The target is a DUF2171 domain-containing protein from Acetobacteraceae.

Target sequence: MSGMQDQITEHMEVVGSCGNHVGTVDHLEGERIKLTRNDDPDGGRHHHYLPVSAVASVEGGRVVLSMNHLDALKARTM

Starting antibody Fv, with each chain numbered sequentially (H: marks heavy-chain residues, L: light-chain residues, and target residues have no prefix): VH: EVQLQQSGPELVKPGASVKMSCKASGYIFTHHDMNWVKQSHGKSLEWIGRILTKSGSTFYNQKFKGKATLTVDKSSRTAHMELRSLTSADSALYFCVRFVGYEEENEGYWGQGTTVTVSS VL: DILLTQSPAILSVSPGERVSFSCRASQSVSNMLHWYQQRTNGSPRLVIKYATTLVSGIPSRFSGSGSGTDFTLSINSVESEDIADYYCQQEDVVPLTFGGGTKLEIK

This is the structural model for those sequences.
Amino acid sequence: MSGMQDQITEHMEVVGSCGNHVGTVDHLEGERIKLTRNDDPDGGRHHHYLPVSAVASVEGGRVVLSMNHLDALKARTM
Amino acid sequence: EVQLQQSGPELVKPGASVKMSCKASGYIFTHHDMNWVKQSHGKSLEWIGRILTKSGSTFYNQKFKGKATLTVDKSSRTAHMELRSLTSADSALYFCVRFVGYEEENEGYWGQGTTVTVSS
Amino acid sequence: DILLTQSPAILSVSPGERVSFSCRASQSVSNMLHWYQQRTNGSPRLVIKYATTLVSGIPSRFSGSGSGTDFTLSINSVESEDIADYYCQQEDVVPLTFGGGTKLEIK
Repeated sequence: MSGMQDQITEHMEVVGSCGNHVGTVDHLEGERIKLTRNDDPDGGRHHHYLPVSAVASVEGGRVVLSMNHLDALKARTM
Repeated sequence: EVQLQQSGPELVKPGASVKMSCKASGYIFTHHDMNWVKQSHGKSLEWIGRILTKSGSTFYNQKFKGKATLTVDKSSRTAHMELRSLTSADSALYFCVRFVGYEEENEGYWGQGTTVTVSS
Repeated sequence: DILLTQSPAILSVSPGERVSFSCRASQSVSNMLHWYQQRTNGSPRLVIKYATTLVSGIPSRFSGSGSGTDFTLSINSVESEDIADYYCQQEDVVPLTFGGGTKLEIK
């Protein structure tokens, strides 16, 4: 994870291992990635979070997760 | 009804480029990503890449990086794929595809295909 | 890349027989596996999505089973309109990949 966390910055797109959209990085909060509310299926009421441990790579300004987008959506927390 | 209408067949020389189109209708274009698939010799299917139609962001199969370029024109609801530096190995049938979603209504849709023939 | 191996390459059966198509993944793709039918000169058509879900408009004689690495498409009573190539496709991890296909023939 060293170096990978340093590459995760505001506005980066977050995609699943399948390449499908999951969300957009707001910022890091400790070991969690806070996602913007604009991509939130509940109408933007709450920020959702993904653990940094779910990140497989950072490529071309995108955060690529180790799980497909459907599993990622289930793994999000508030 | 969902339709993906692709541009007509292309006969091209080695070394040339070709740009084909895929016009979508019957759904909100920016709500679904567009994928492209190559079918060689009528059997082998290979995923080329995906473009997120809302953002224009692309994912390519590494095999096709440098070969294929995916773009979208939201105003005309059209996705494009350009293939460059064509060789005989690029002769194939190319599909645009809206892949299936988990929702009951999202059953996946394929264009009719664009045949590319590269002849020396 | 996830390799999808379909076997056999050709299935030759009589009308009314049950037939099964095999797809094996080189690593788990959970339930992110789809089955397509492609008739001669046609585009692929989705038959089964997410391993087991029958697509709307597909005859109920088609079914899918499996998860992880081993998947099966079945037709419980083959009809002449089922003559086609059948492909599995995984959607779990890019690059998305397809099996090599199984051709269904009717004797």

Every structure and binding effect described here is a computer prediction, and none has been measured.

The first variant has glutamine in place of H:Ser55, a CDR-H2 residue that only grazes Glu13 on a target strand. Computed binding goes down sharply. The variant cannot be placed reliably on the target, so its contacts are unknown. A longer side chain may not fit here, though the serine's faint contact does little to explain so large a loss.

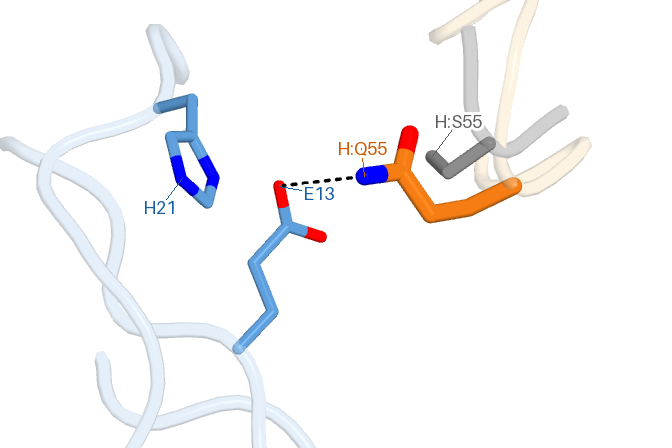
Glutamine in place of H:Ser55 near Glu13 and His21, with the old side chain gray, the new one orange and target residues blue, as in all close-ups. Here and below, any dashes link polar atoms that lie close in one sampled model; the text follows the consensus of the predictions, so the two can differ.

Further along CDR-H2 come tryptophan in place of H:Ser57 and threonine in place of H:Phe59. The serine hydrogen-bonds to Arg62, while the phenylalanine lies against Val15, Gly19 and Arg62. This pair ranks worse, and its binding mode is uncertain. Losing the hydroxyl, adding a bulky indole or removing the phenyl ring could each disturb the fit around Arg62.

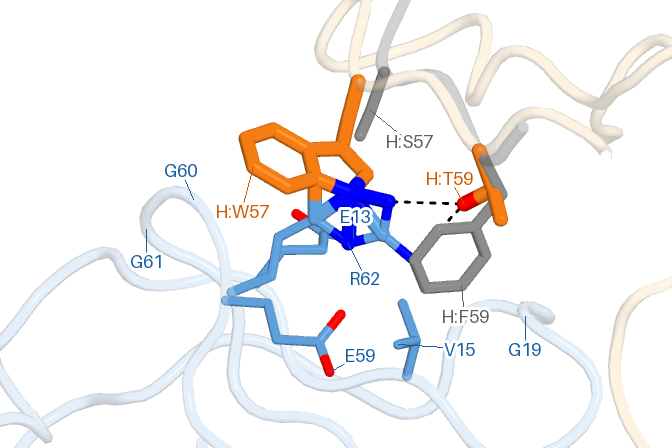
Tryptophan in place of H:Ser57 and threonine in place of H:Phe59, with Glu13, Val15, Gly19 and Arg62 among the target residues shown.

In CDR-L3, the next edit is phenylalanine in place of L:Val93, which rests on Ser17 in a target loop. Computed binding stays about level. The ring rests on Ser17 too, so the extra bulk apparently finds little more to do. Elsewhere, H:Arg50 gains a hydrogen bond to the Gly19 backbone, H:Leu52 reaches Glu13 and H:Phe59 reaches Val64, without a net benefit. The starting design remains the parent sequence, the best design so far, on which each variant is built.

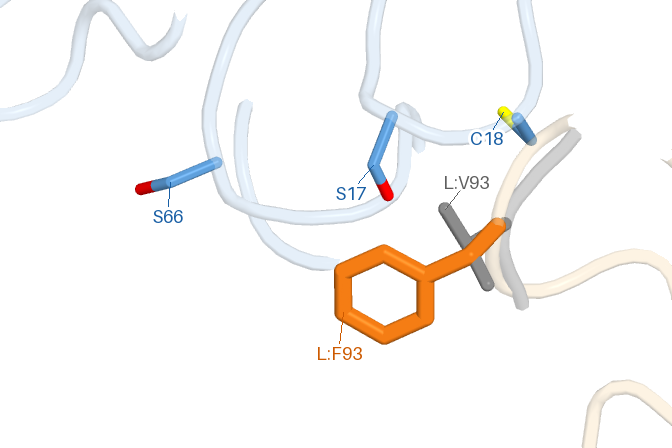
Phenylalanine in place of L:Val93, beside Ser17, Cys18 and Ser66.

One position along, a variant has asparagine in place of L:Val94. The valine makes a backbone-to-backbone hydrogen bond with Ser17 and sets its side chain against Cys18. The result is a large predicted loss, with no dependable model of the complex. Asparagine has the same backbone groups, which suggests that the nonpolar, beta-branched side chain matters, either for covering Cys18 or for holding the backbone in position.

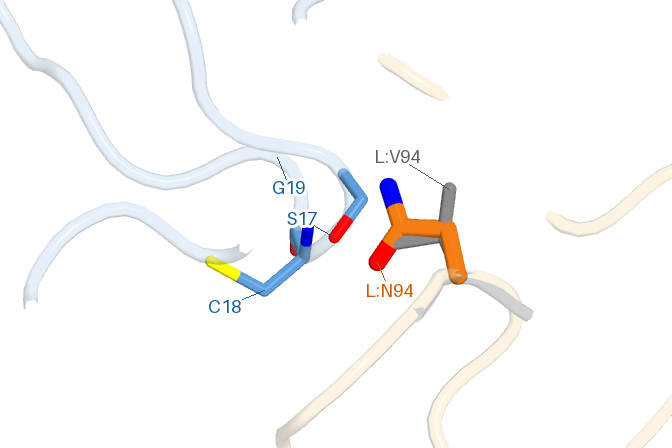
Asparagine in place of L:Val94, beside Ser17, Cys18 and Gly19.

Back in CDR-H2, tryptophan in place of H:Thr58 is combined with glutamine in place of H:Phe59. The threonine hydrogen-bonds to Arg62 through its backbone, and the phenylalanine covers Val15, Gly19 and Arg62. The ranking hardly moves, and neither edit is kept. The tryptophan lies against Glu59 and Gly60 and bonds backbone to backbone with Gly60, while the glutamine only skims the old patch and Val64. H:Ser57 now meets Gly61, and H:Arg50 gains contact with Arg62 and a hydrogen bond to the Gly19 backbone. These additions may offset the missing phenyl ring.

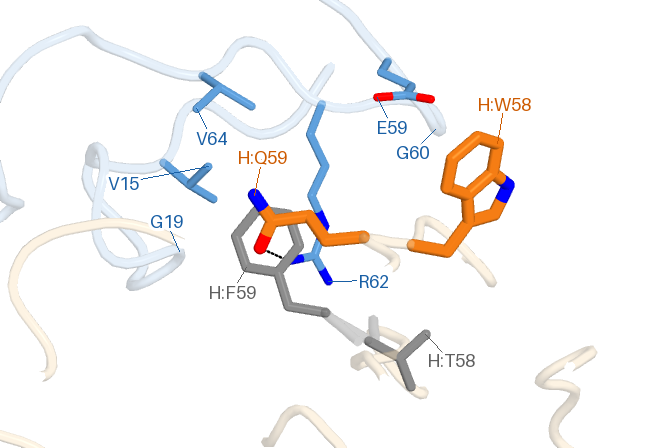
Tryptophan in place of H:Thr58 and glutamine in place of H:Phe59, with Val15, Gly19, Glu59, Gly60, Arg62 and Val64.

Another variant puts threonine in place of both H:Phe59 and L:Asp92. The phenylalanine sits on the patch around Arg62, and the CDR-L3 aspartate hydrogen-bonds to Asn68 and, through its backbone, to Ser17. Together the edits are predicted to destabilize the complex severely. No trustworthy arrangement emerges, and since separate parts of the interface change at once, the loss cannot be assigned to either.

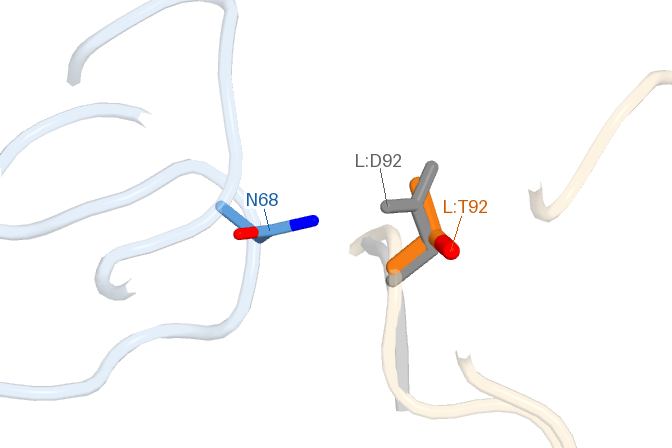
Threonine in place of L:Asp92 near Asn68, with the variant overlaid on the parent's pose.

Next is proline in place of H:Arg50 in CDR-H2. The arginine hydrogen-bonds to the Cys18 backbone and to Asn20, and lies across Gly19. This variant ranks far worse, and its position on the target is unresolved. Proline can neither reach the loop nor donate hydrogen bonds, and it may also distort the antibody's own backbone.

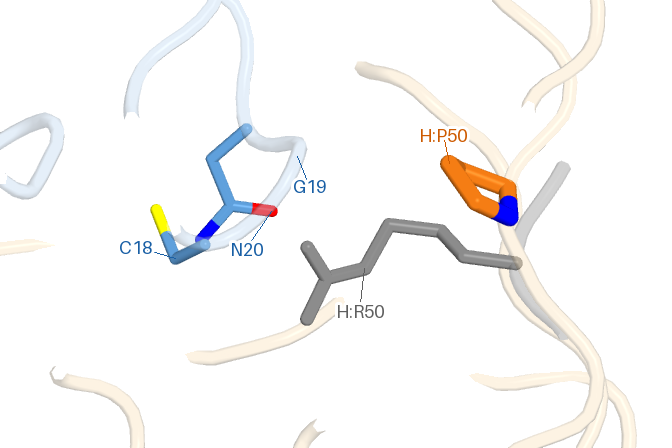
Proline in place of H:Arg50, facing Cys18, Gly19 and Asn20.

Aspartate in place of H:Ser57 is then paired with isoleucine in place of L:Asp92. The old residues hydrogen-bond to Arg62 and to Ser17 and Asn68, respectively. The pair is expected to reduce affinity greatly, and it yields no reliable structure. Although an aspartate near Arg62 looks attractive, isoleucine has no side-chain group to bond with Asn68. Both beta-branched replacements of L:Asp92 accompany large losses, but neither is tested alone.

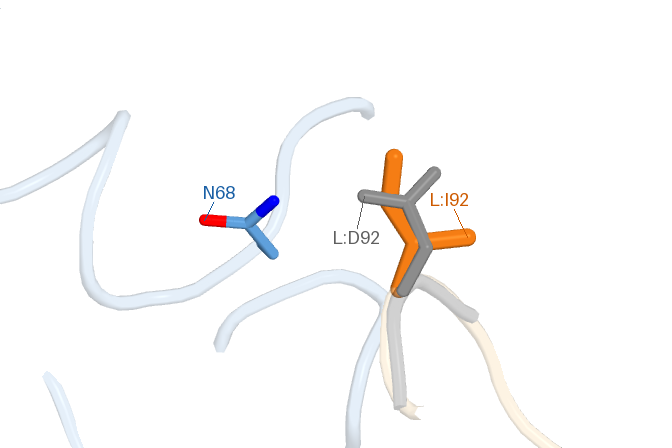
Isoleucine in place of L:Asp92 near Asn68, with the variant superimposed on the parent's pose.

In CDR-L1, a variant has lysine in place of L:Ser30, which makes only glancing contact with Asn68. Computed binding goes up. The lysine forms a salt bridge with Asp71 on a target helix, and its length and positive charge probably let it use a partner that serine cannot reach. This variant becomes the parent sequence.

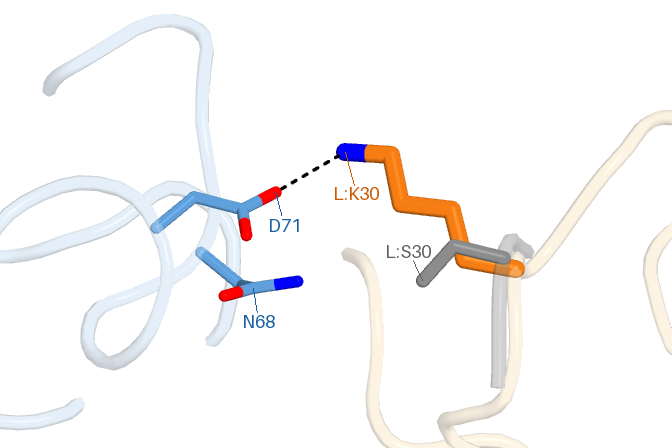
Lysine in place of L:Ser30, with Asn68 and Asp71.

The following variant has leucine in place of H:Phe59 and valine in place of L:Leu96. In this parent the phenylalanine lies on Gly19 and Arg62, while the CDR-L3 leucine just brushes Cys18. A large predicted loss follows, and the docking is too uncertain to read. Both side chains shrink while staying nonpolar, so a looser fit around the target loop is plausible, though either edit could be responsible.

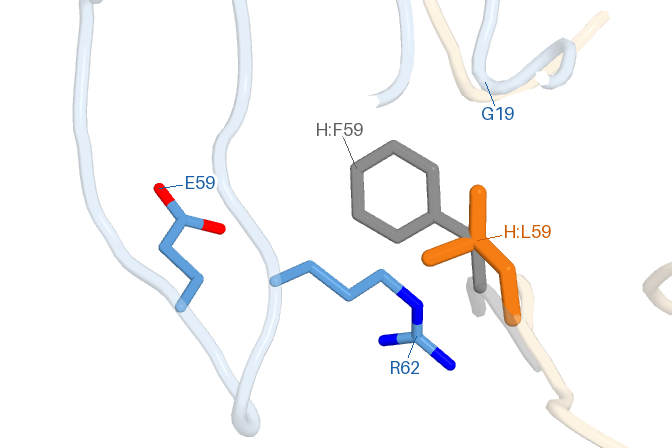
Leucine in place of H:Phe59, with Gly19, Glu59 and Arg62.

Within CDR-L3, asparagine in place of L:Asp92 comes with isoleucine in place of L:Val94. The aspartate bonds to Ser17 and Asn68, and the valine pairs with the Ser17 backbone and touches Cys18. The combination is predicted to stabilize the complex. All those contacts survive, L:Asn92 adds a backbone-to-backbone hydrogen bond with Cys18, and H:Arg50 gains one to the Gly19 backbone. Each edit is conservative: asparagine keeps the shape and polarity of aspartate without its charge, and isoleucine stays nonpolar and beta-branched. That may allow a closer fit, although their shares cannot be separated. Both enter the parent sequence.

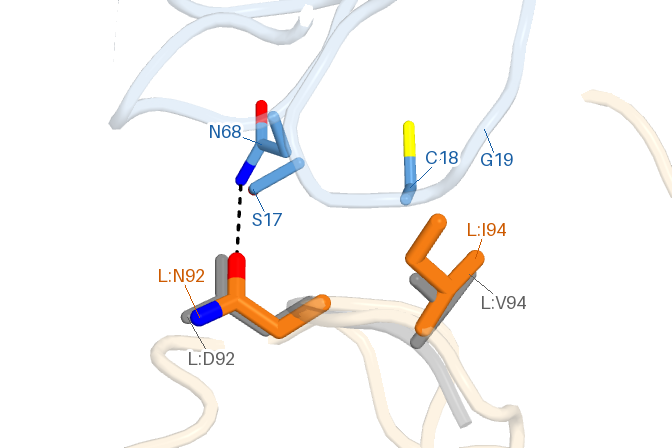
Asparagine in place of L:Asp92 and isoleucine in place of L:Val94, with Ser17, Cys18, Gly19 and Asn68.

In CDR-H3, the edits are aspartate in place of H:Gly101 and proline in place of H:Glu103. Neither old residue keeps up any contact with the target. The variant ranks better, and both edits are carried forward. The backbone of H:Asp101 hydrogen-bonds to His69 and H:Pro103 rests on Leu70, although H:Arg50 loses its bond to Gly19. Removing a glycine and adding a proline may both stiffen the loop in a shape that suits the helix.

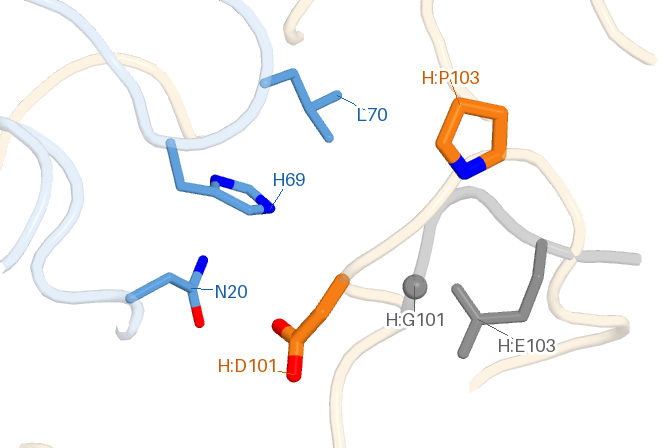
Aspartate in place of H:Gly101 and proline in place of H:Glu103, with Asn20, His69 and Leu70.

A CDR-H1 variant has serine in place of H:Asp33, which touches Asn20 only lightly. This brings a predicted gain. The serine's own contact is just as faint, but H:Asp101 now hydrogen-bonds to Asn20 and H:Arg50 settles against Gly19. The benefit therefore seems indirect, perhaps because removing a nearby negative charge lets H:Asp101 approach Asn20. The serine joins the parent sequence.

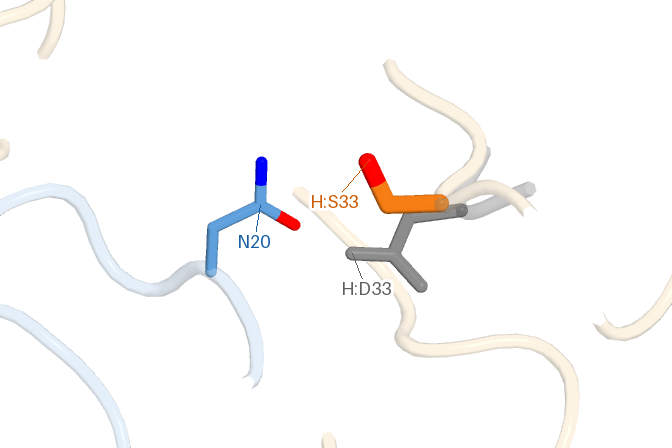
Serine in place of H:Asp33, near Asn20.

Returning to CDR-H3, a variant has isoleucine in place of H:Asp101 and lysine in place of H:Tyr102. The aspartate bonds to Asn20 and, by its backbone, to His69, while the tyrosine covers His69 and Leu70. Computed binding goes down. Isoleucine retains the backbone bond but loses the one to Asn20, and lysine finds no lasting partner. The missing polar bond and the missing ring may both contribute.

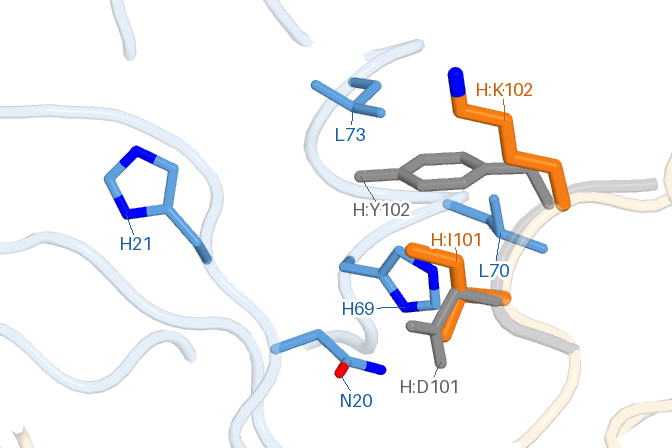
Isoleucine in place of H:Asp101 and lysine in place of H:Tyr102, with Asn20, His21, His69, Leu70 and Leu73.

Then comes threonine in place of H:Arg50, which in this parent bonds to the Cys18 backbone and lies on Gly19. The edit is expected to reduce affinity. Threonine makes no sustained contact with the target, and the bond from H:Asp101 to Asn20 also disappears. Together with the proline variant, this suggests that the position needs arginine's reach and hydrogen-bond donors, which may also help organize neighboring residues.

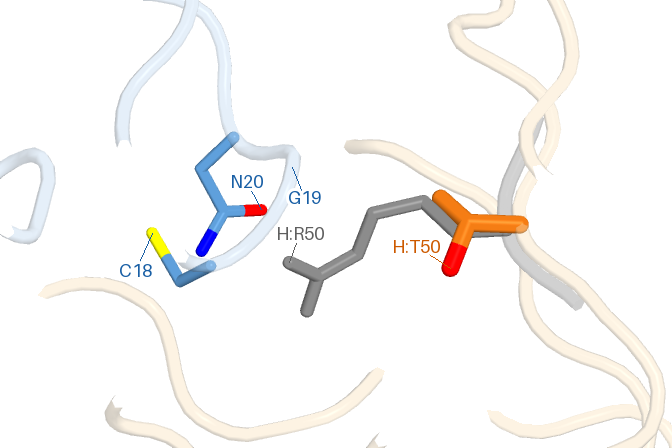
Threonine in place of H:Arg50, facing Cys18, Gly19 and Asn20.

Glycine in place of H:Tyr102 is combined with phenylalanine in place of L:Leu96. The tyrosine lies against His69 and Leu70, and the leucine has marginal contact with Cys18. This variant ranks far worse. The phenylalanine does fit against Cys18, but the glycine scarcely reaches Leu70. H:Pro103 leaves Leu70, H:Arg50 leaves Gly19, and H:Asp101 bonds to His69 by its side chain instead of its backbone. Losing the tyrosine probably loosens CDR-H3, though crowding by the new ring cannot be excluded.

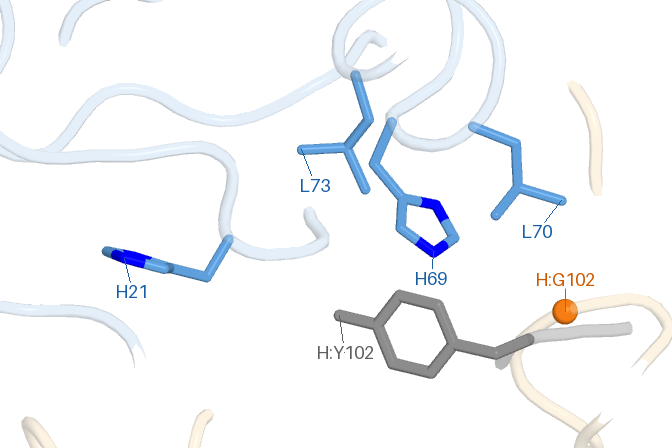
Glycine in place of H:Tyr102, with His21, His69, Leu70 and Leu73.

In CDR-H2, a variant has valine in place of H:Thr58, whose backbone hydrogen-bonds to Arg62. Computed binding is essentially unchanged. Valine keeps that bond, which suggests that the threonine hydroxyl contributes little. The edit is not kept.

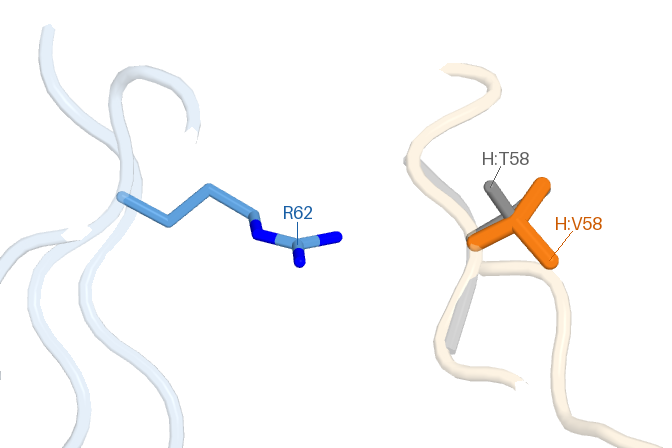
Valine in place of H:Thr58, beside Arg62.

The best design overall is the parent sequence reached with H:Ser33, which also carries H:Asp101, H:Pro103, L:Lys30, L:Asn92 and L:Ile94. It ranks far better than the start, and its interface is predicted with confidence.

Final sequence: VH: EVQLQQSGPELVKPGASVKMSCKASGYIFTHHSMNWVKQSHGKSLEWIGRILTKSGSTFYNQKFKGKATLTVDKSSRTAHMELRSLTSADSALYFCVRFVDYPEENEGYWGQGTTVTVSS VL: DILLTQSPAILSVSPGERVSFSCRASQSVKNMLHWYQQRTNGSPRLVIKYATTLVSGIPSRFSGSGSGTDFTLSINSVESEDIADYYCQQENVIPLTFGGGTKLEIK

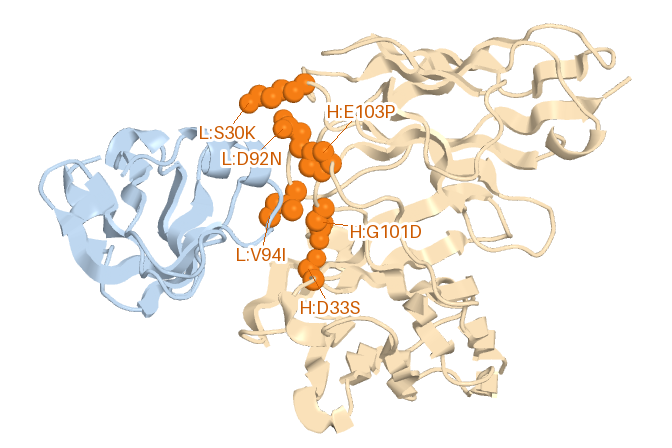
The whole final complex, with the target pale blue, the binder pale orange and side chains that differ from the start as orange spheres.

The predictions favor a binder that holds the target loop from Ser17 to Asn20, largely by its backbone. That calls for a long hydrogen-bond donor at H:Arg50, a nonpolar, beta-branched residue at L:Ile94, and a compact polar one at L:Asn92, which also bonds to Asn68. H:Asp101 links Asn20 to His69, apparently helped by a small, uncharged H:Ser33.

On the helix, the models favor an aromatic ring at H:Tyr102 over His69 and Leu70, with H:Pro103, L:Met32 and L:Tyr50 also around Leu70, and a positive charge at L:Lys30 for Asp71. On the strands, the small hydroxyl side chains of H:Ser55 and H:Ser57 bond to Glu13 and Arg62, and H:Phe59 covers Val15, Gly19 and Arg62. That ring is replaced without predicted loss only by glutamine alongside H:Trp58.

H:Thr58 and L:Val93 tolerate the changes tried, with no predicted gain. The predictions argue against shortening H:Arg50, lengthening H:Ser55 or making L:Ile94 polar. With less certainty, because those edits come in pairs, they also disfavor beta-branched residues at L:Asn92, replacing H:Ser57 or L:Leu96, and giving up the ring of H:Tyr102.